Designing a minibinder for a bacterial nucleotidyltransferase domain

How can a small protein cover oily side chains when charged ones lie right beside them, costly to bury without a partner? That was the problem posed by this site on a bacterial nucleotidyltransferase domain-containing protein. All structures and binding changes here came from computation, and none was measured.

The target sequence was: MARSILEKSRPEVSVRDYGRDALVEIFRQRLSQHPNVAAAFLFGSSASGKASFWSDCDLVVVAQTEDPFIKRPRLFDDLFDLGFALDLLVYTPAEFAEMQSDASPFWKSFRESCVRVI

The starting binder, with 69 residues and three helices, was: SNPLSDEELEDLIFNLETKFRRPGRKAAEDPEFVDRLAQAILDWAERHLGITNVDRETAKRVIREYLAQ

Predicted complex (target, then binder):
Amino acid sequence: MARSILEKSRPEVSVRDYGRDALVEIFRQRLSQHPNVAAAFLFGSSASGKASFWSDCDLVVVAQTEDPFIKRPRLFDDLFDLGFALDLLVYTPAEFAEMQSDASPFWKSFRESCVRVI
Amino acid sequence: SNPLSDEELEDLIFNLETKFRRPGRKAAEDPEFVDRLAQAILDWAERHLGITNVDRETAKRVIREYLAQ
Repeated sequence: MARSILEKSRPEVSVRDYGRDALVEIFRQRLSQHPNVAAAFLFGSSASGKASFWSDCDLVVVAQTEDPFIKRPRLFDDLFDLGFALDLLVYTPAEFAEMQSDASPFWKSFRESCVRVI
Repeated sequence: SNPLSDEELEDLIFNLETKFRRPGRKAAEDPEFVDRLAQAILDWAERHLGITNVDRETAKRVIREYLAQ
């Protein structure tokens, strides 16, 4: 439940404790259980090897879904109990393809740092 | 009026809250948690939805209500 997540103390685990290759493998294993996932990418500091103790793990998942954009992270509840900060974005394949030509600073940064998980 | 419903704000809390907890402290015990998570919700909505009018006090209320349950 989302309420139980808010009641927990911050875990002592950090993205830095894993390193990029271990994060890729953890997410690959978890995401393989979701049949509609077409791709997934780490990006940001955890992908570039510059993670600090306080760094987020930034993940884009490409998956077919009829859910509204804001609700989609709940489809991947099993990713939020890994003990570190996670920021998850979920795009459909069509949406993701469209975003690859987006010139915003967010999408430019994504393309510069991303590492494929699936 | 707030462009995001209470339920949509709760979905953002779900996605974003792990970024702001301090080691060894529950979210309810962190005096900065509500303010920082509310700001992250506003930032996220602007960056990914193009919405600039999410009401900060409404987001803080929903966060506090969620913590009180």

Each variant was made from, and compared with, the best design so far, which we will call the parent.

1. The predicted effect of F14Y on binding was strongly detrimental. In the binder's first helix, Phe14 had rested against target Ile5, Pro73, Arg74, Asp77 and Phe80. Tyrosine added only a hydroxyl, perhaps an awkward one to bury, but the variant could not be placed reliably on the target.

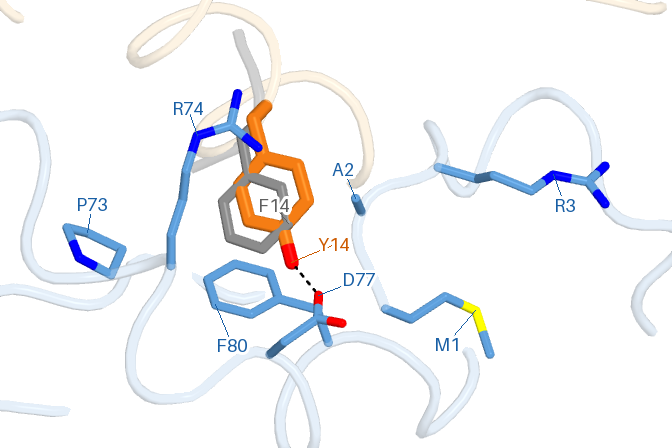
F14Y is shown near target Pro73, Arg74, Asp77 and Phe80, with the old side chain gray, the new one orange and target residues blue. The close-ups each come from a single predicted structure, whose polar contacts are dashed; only those that persist from model to model count as bonds in the text.

2. The variant with E17L, R21F and L67P lost much of its predicted affinity and had no dependable pose. Binder Glu17 and Leu67 had touched target Leu6, while loop residue Arg21 had hydrogen-bonded to the target backbone at Ile5 and Lys8. Phenylalanine could not supply those bonds, and proline may have disrupted the third helix.

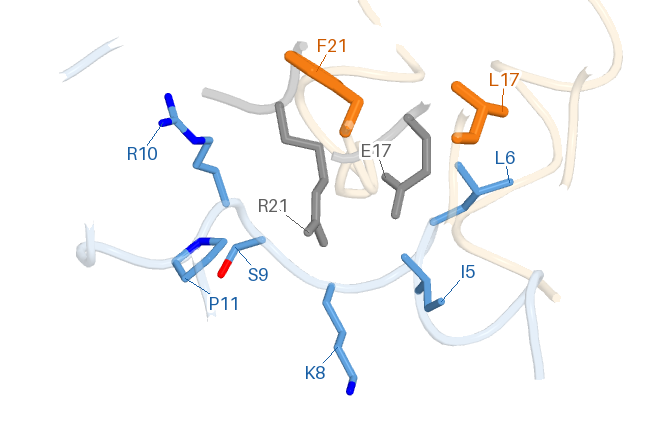
R21F and E17L are overlaid on the parent's pose near target Ile5, Leu6, Lys8 and Arg10.

3. The combination R21H, R22Y and Q69K was classed as strongly affinity-reducing in the prediction. In the binder's loop, His21 lay against target Arg10 and Trp54 without arginine's hydrogen bonds, and Tyr22 reached target Ile5. The binder's last residue let go of target Arg3. The new packing apparently did not repay the lost bonds.

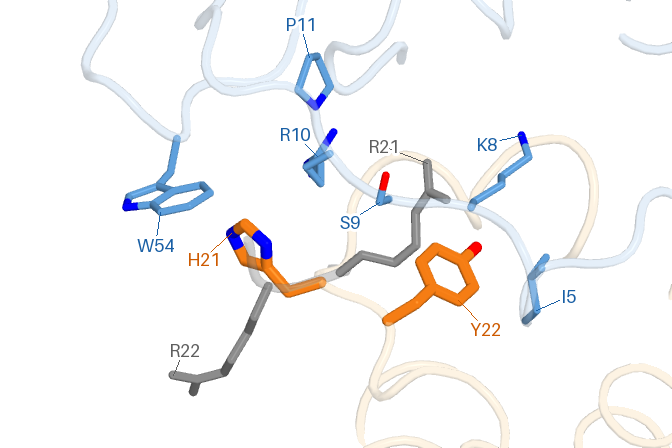
R21H and R22Y are shown with target Ile5, Lys8, Arg10 and Trp54.

4. The computed effect of D11T, P23I and K26Q was very unfavorable, and no trustworthy complex emerged. Threonine removed the charge that had paired binder Asp11 with target Arg74. That was a plausible cause, although the replaced loop residues had also touched the target, Pro23 at Trp54 and Lys26 at Glu7 and Ser9.

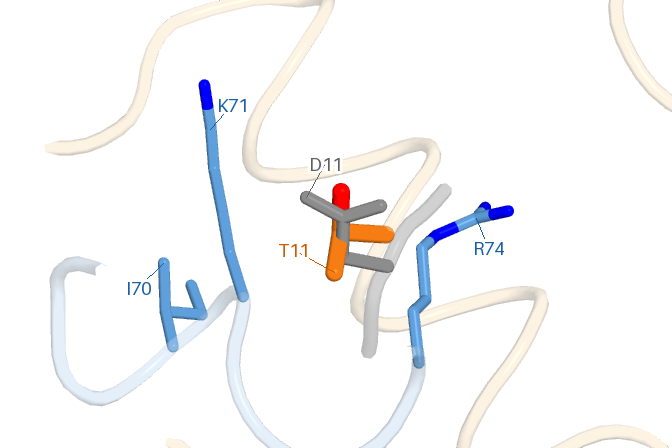
D11T is shown with target Ile70, Lys71 and Arg74.

5. The L12Q, R25F and F33L variant was predicted to lose affinity heavily, and its placement was uncertain. Binder Leu12 had covered target Ile70, binder Phe33 had met target Leu6, and binder Arg25 had bonded backbone to backbone with target Arg10. Poorer hydrophobic packing may have contributed, but no substitution could be singled out.

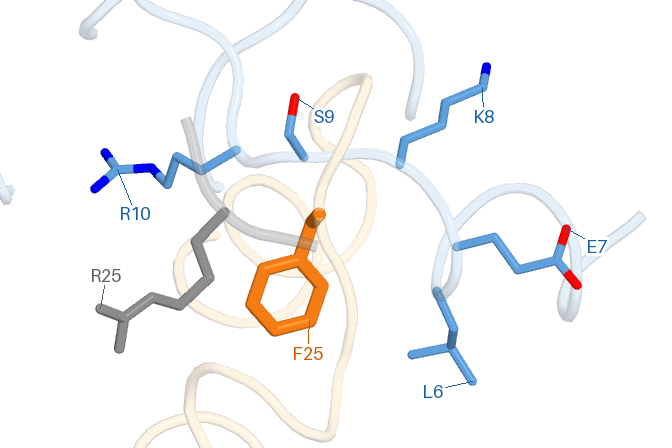
R25F is overlaid on the parent's pose beside target Leu6 through Arg10.

6. The E10D substitution was classed as neutral for predicted affinity. This first-helix position kept its backbone hydrogen bond to target Arg74 and added a salt bridge to it. However, the binder shifted, and its Glu17 and Arg21 left target Ile5, possibly cancelling the gain. The parent stayed.

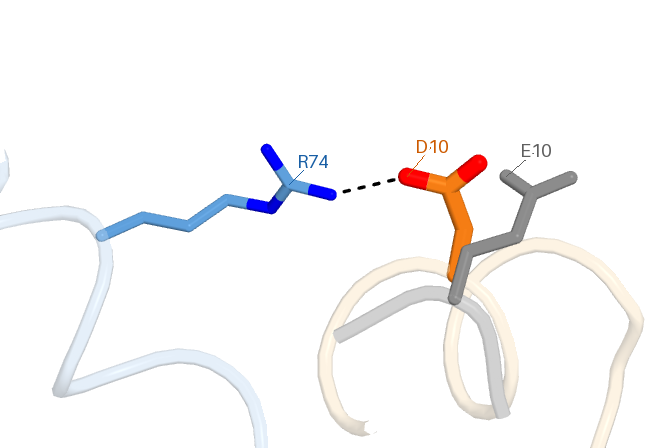
E10D is shown with target Arg74.

7. The modelled effect of T18H, K26G and A40S was favorable. In the first helix, His18 kept threonine's hydrogen bond to the backbone of target Leu86 and also nestled against target Leu6, Phe80 and Leu86. Binder Gly26 gave up the contacts with target Glu7 and Ser9, while position 40 in the second helix remained off the interface. As the pose shifted, binder Asn15 gained a bond to the backbone of target Ile70, though some contacts with target Pro73 and Arg74 went. The ring's added packing was an appealing explanation, but it was never tested alone. All three substitutions were carried forward.

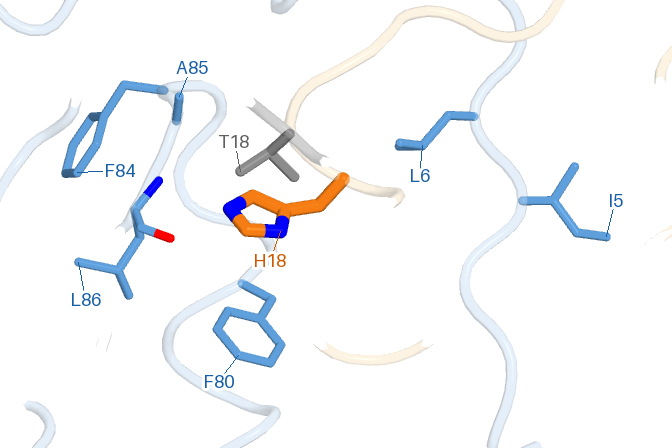
T18H is shown with target Leu6, Phe80 and Leu86.

8. The I13T variant suffered a large loss of predicted affinity. Neither side chain made lasting contact with the target, yet the binder moved, and its neighboring Phe14 lost target Asp77 and Phe80. Isoleucine may have supported the first helix from within the binder.

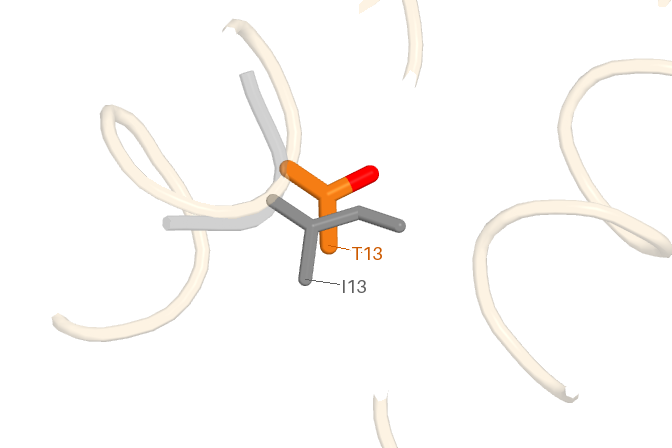
I13T is shown with no target residue close enough to draw.

9. The F14G substitution was computed to be strongly affinity-reducing. The binder's ring had spanned target Arg74, Asp77 and Phe80, whereas glycine only grazed Arg74 in a shifted pose. It probably left a gap and may also have loosened the helix.

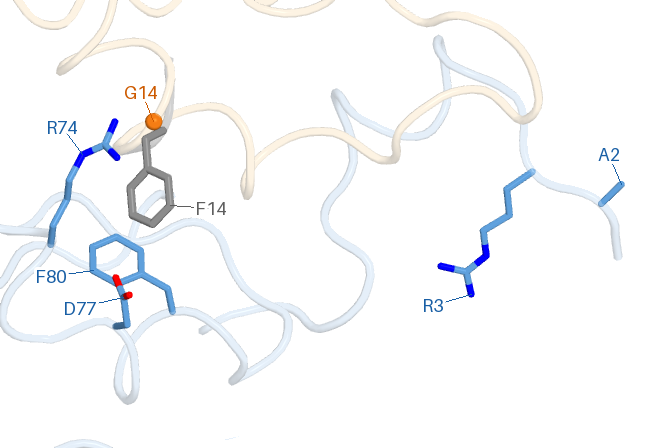
F14G is shown with target Arg74, Asp77 and Phe80.

10. The predicted effect of F14Y, K19R and H48F together was neutral. Binder Tyr14 lost target Phe80 but hydrogen-bonded to target Asp77. Binder Arg19 kept lysine's salt bridge to target Asp56, adding another to Asp87 and a bond to the Leu86 backbone. In the second helix, Phe48 retained the packing against target Asp87, Leu89 and Phe106 but lost histidine's hydrogen bond to Asp87. So tyrosine, damaging in the starting design, was tolerated in this company and on this parent. None of these changes was kept.

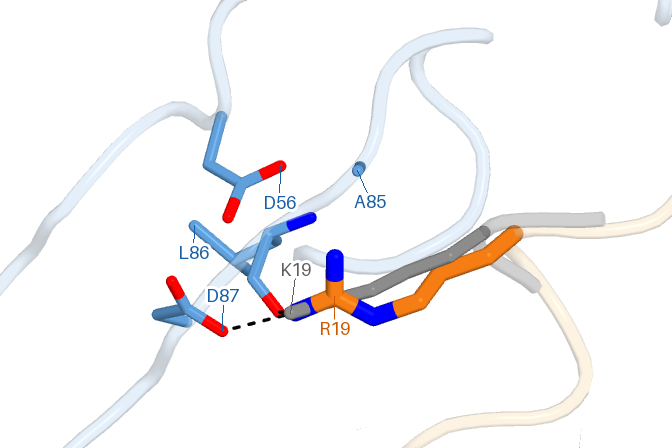
K19R is shown with target Asp56, Ala85, Leu86 and Asp87.

11. The D11W variant lost a great deal of modelled affinity and could not be positioned with confidence. In the parent, Asp11 had formed salt bridges with target Lys71 and Arg74. A bulky, uncharged ring presumably suited that positive patch poorly, consistent with the earlier variant containing threonine there.

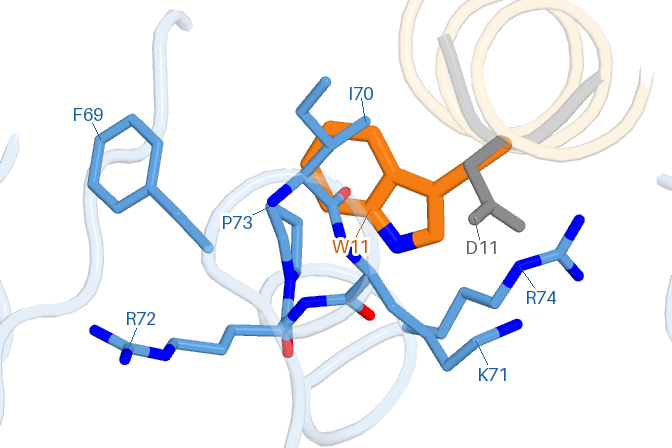
D11W is overlaid on the parent's pose near target Ile70, Lys71 and Arg74.

12. The set E10K, E17A and R47K was predicted to be sharply affinity-reducing, with no reliable pose. Binder Glu10 and Glu17 had only brushed the target, while Arg47 in the second helix had paired with target Asp58 and Asp87. Weakening those pairs, or bringing a positive charge near target Arg74, could have contributed.

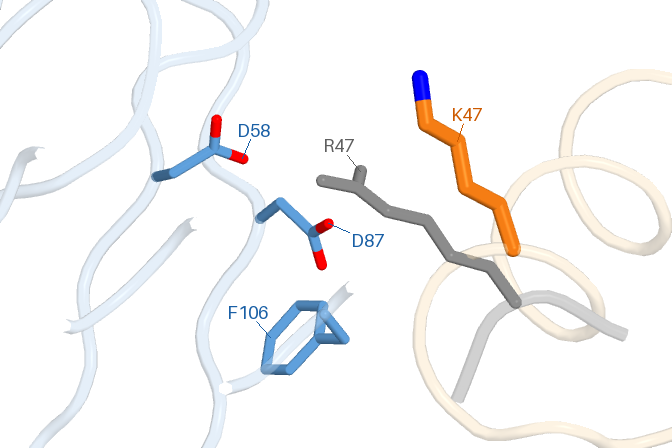
R47K is overlaid on the parent's pose near target Asp58, Asp87 and Phe106.

13. The computed effect of K19R alone was strongly detrimental. The first-helix arginine again bridged target Asp56 and Asp87, but the pose moved, separating binder Phe14 from target Phe80 and binder Glu7 from target Lys71. The extra salt bridge seemed to come at a price elsewhere, which the accompanying substitutions in variant 10 may have offset.

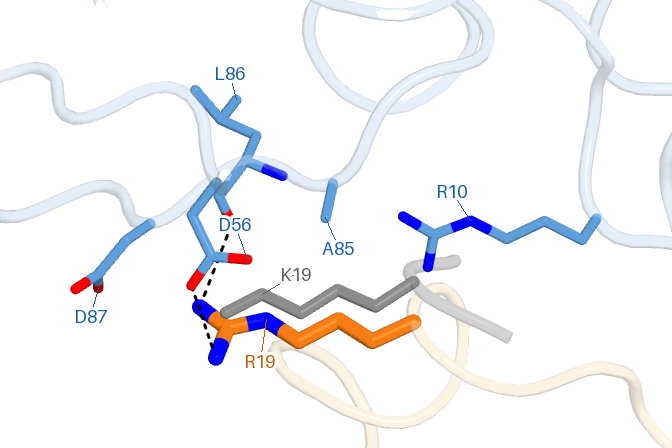
K19R is shown with target Arg10, Asp56, Ala85 and Asp87.

14. The E17D variant was expected to lose much of its affinity. Binder Glu17 had scarcely reached target Leu6, and aspartate made no persistent contact. Elsewhere, binder Phe14 lost target Asp77 and binder Arg21 lost target Ser9. Aspartate's weaker preference for helices might have mattered, but the local contacts explained little.

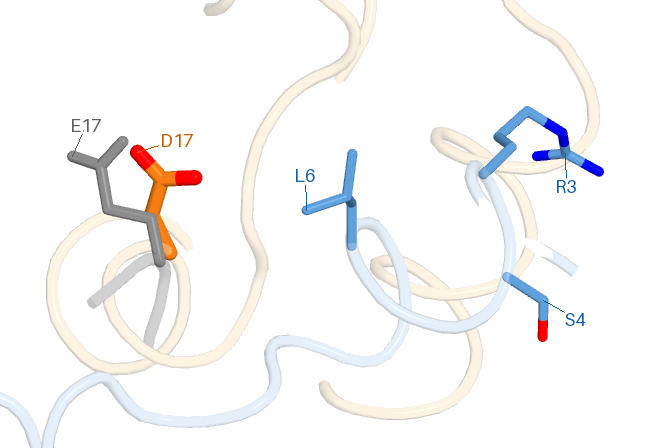
E17D is shown with target Arg3, Ser4 and Leu6.

15. The combination E17L, K19I and R21D was modelled as severely affinity-reducing, and its pose was unresolved. Isoleucine could not replace the salt bridge from binder Lys19 to target Asp56, and aspartate reversed the charge where binder Arg21 had lain along target Lys8, Ser9 and Arg10. Any of the three substitutions could have been responsible.

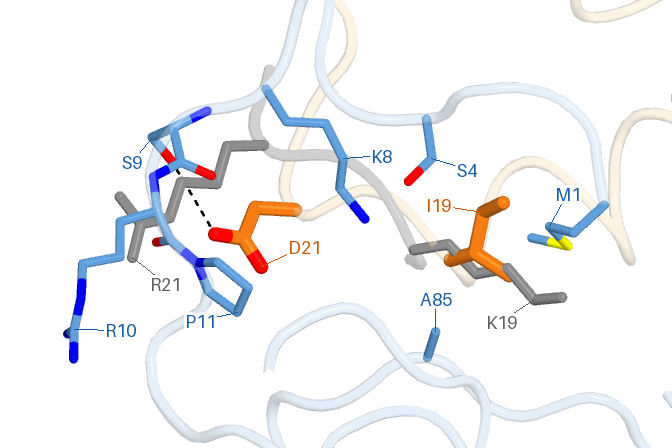
R21D and K19I are shown with target Lys8, Ser9, Arg10 and Ala85.

16. The predicted effect of E17R was highly unfavorable. Arginine found no stable partner on the target, and binder Phe14 lost target Asp77 and Phe80. Both a shorter acid and a longer base had now disturbed that ring, suggesting that binder Glu17 helped indirectly to seat the first helix.

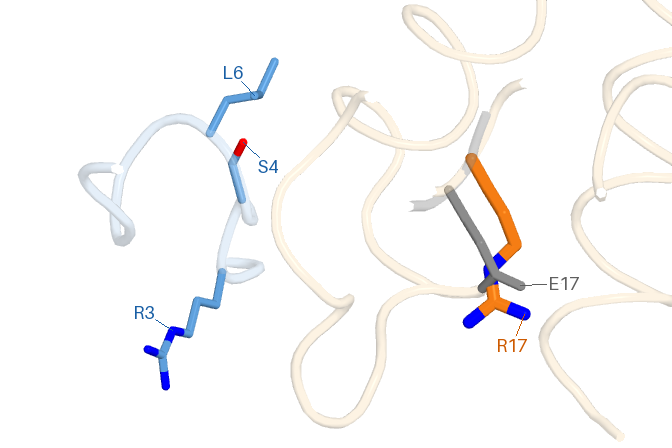
E17R is shown with target Arg3, Ser4 and Leu6.

17. The D30N variant gained predicted affinity and became the parent. This binder loop position made no sustained target contact before or after, so contacts did not explain the gain. Removing a negative charge might have altered the loop or eased longer-range repulsion.

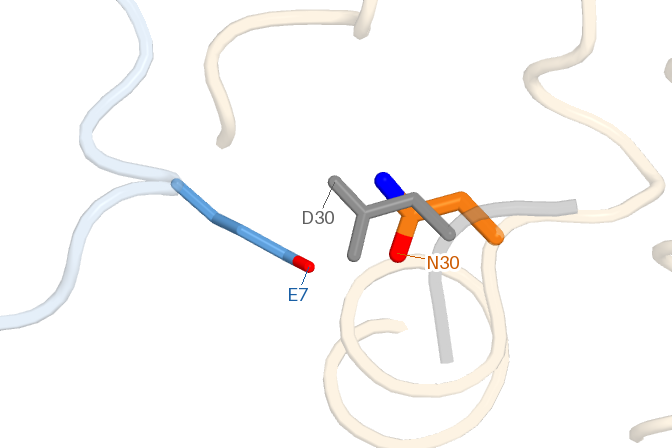
D30N is shown with target Glu7.

18. The set I13T, A45T and R47K was classed as greatly reducing predicted affinity. Neither threonine engaged the target, and binder position 47 traded its salt bridge with target Asp87 for contact with target Phe106. In the shifted pose, binder Asp11 lost target Lys71 and binder Phe14 lost target Asp77. I13T was a reasonable suspect, having already done harm alone.

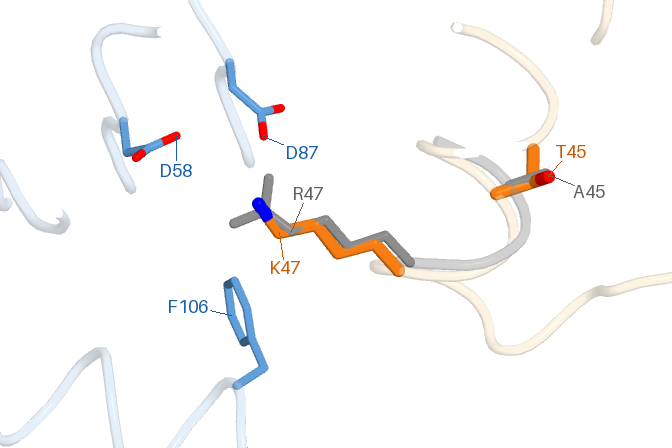
R47K and A45T are shown with target Asp58, Asp87 and Phe106.

19. The computed effect of R47K alone was neutral, and the parent was retained. The salt bridge from the second helix to target Asp87 dwindled to a glancing contact, so it appeared dispensable. That pointed toward the other substitutions, or their combination with lysine, in variants 12 and 18.

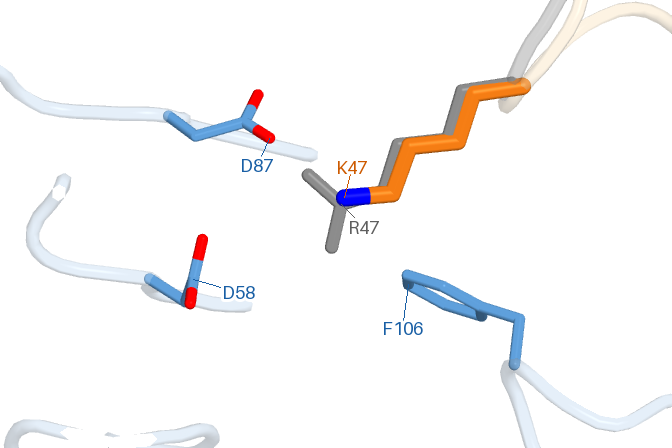
R47K is shown with target Asp58, Asp87 and Phe106.

The best design overall was variant 17, carrying T18H, K26G, D30N and A40S. It was predicted to bind far better than the start, with a confidently modelled interface.

Its sequence was: SNPLSDEELEDLIFNLEHKFRRPGRGAAENPEFVDRLAQSILDWAERHLGITNVDRETAKRVIREYLAQ

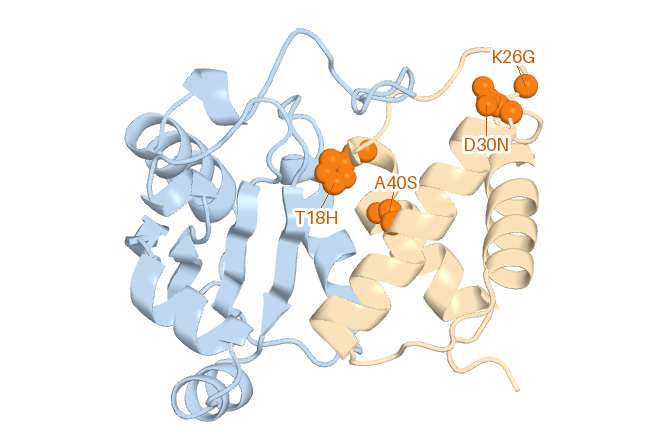
The final complex is shown with the target pale blue, the binder pale orange and side chains that differ from the start as orange spheres.

So what did this target want? Along the binder's first helix, the predictions favored an acid at position 11 facing target Lys71 and Arg74, and an aromatic ring at 14, most dependably phenylalanine, against target Arg74, Asp77 and Phe80. They favored lysine at 19 beside target Asp56 and, as part of a combined change, histidine at 18 against target Phe80 and Leu86. Binder Asn15 bonded to the target backbone, while Leu12, Trp44, His48 and Leu49 covered the hydrophobic surface of target Phe69, Ile70, Leu89 and Phe106, although none of these was varied alone. Binder position 47 accepted either arginine or lysine.

Away from the main contacts, the predictions favored keeping binder Ile13 and Glu17 and having asparagine rather than aspartate at 30. They argued against removing the charge at 11 or the ring at 14, against introducing Tyr14 or Arg19 alone, and in general against changes that unseated the binder's Phe14, even when they offered a new salt bridge.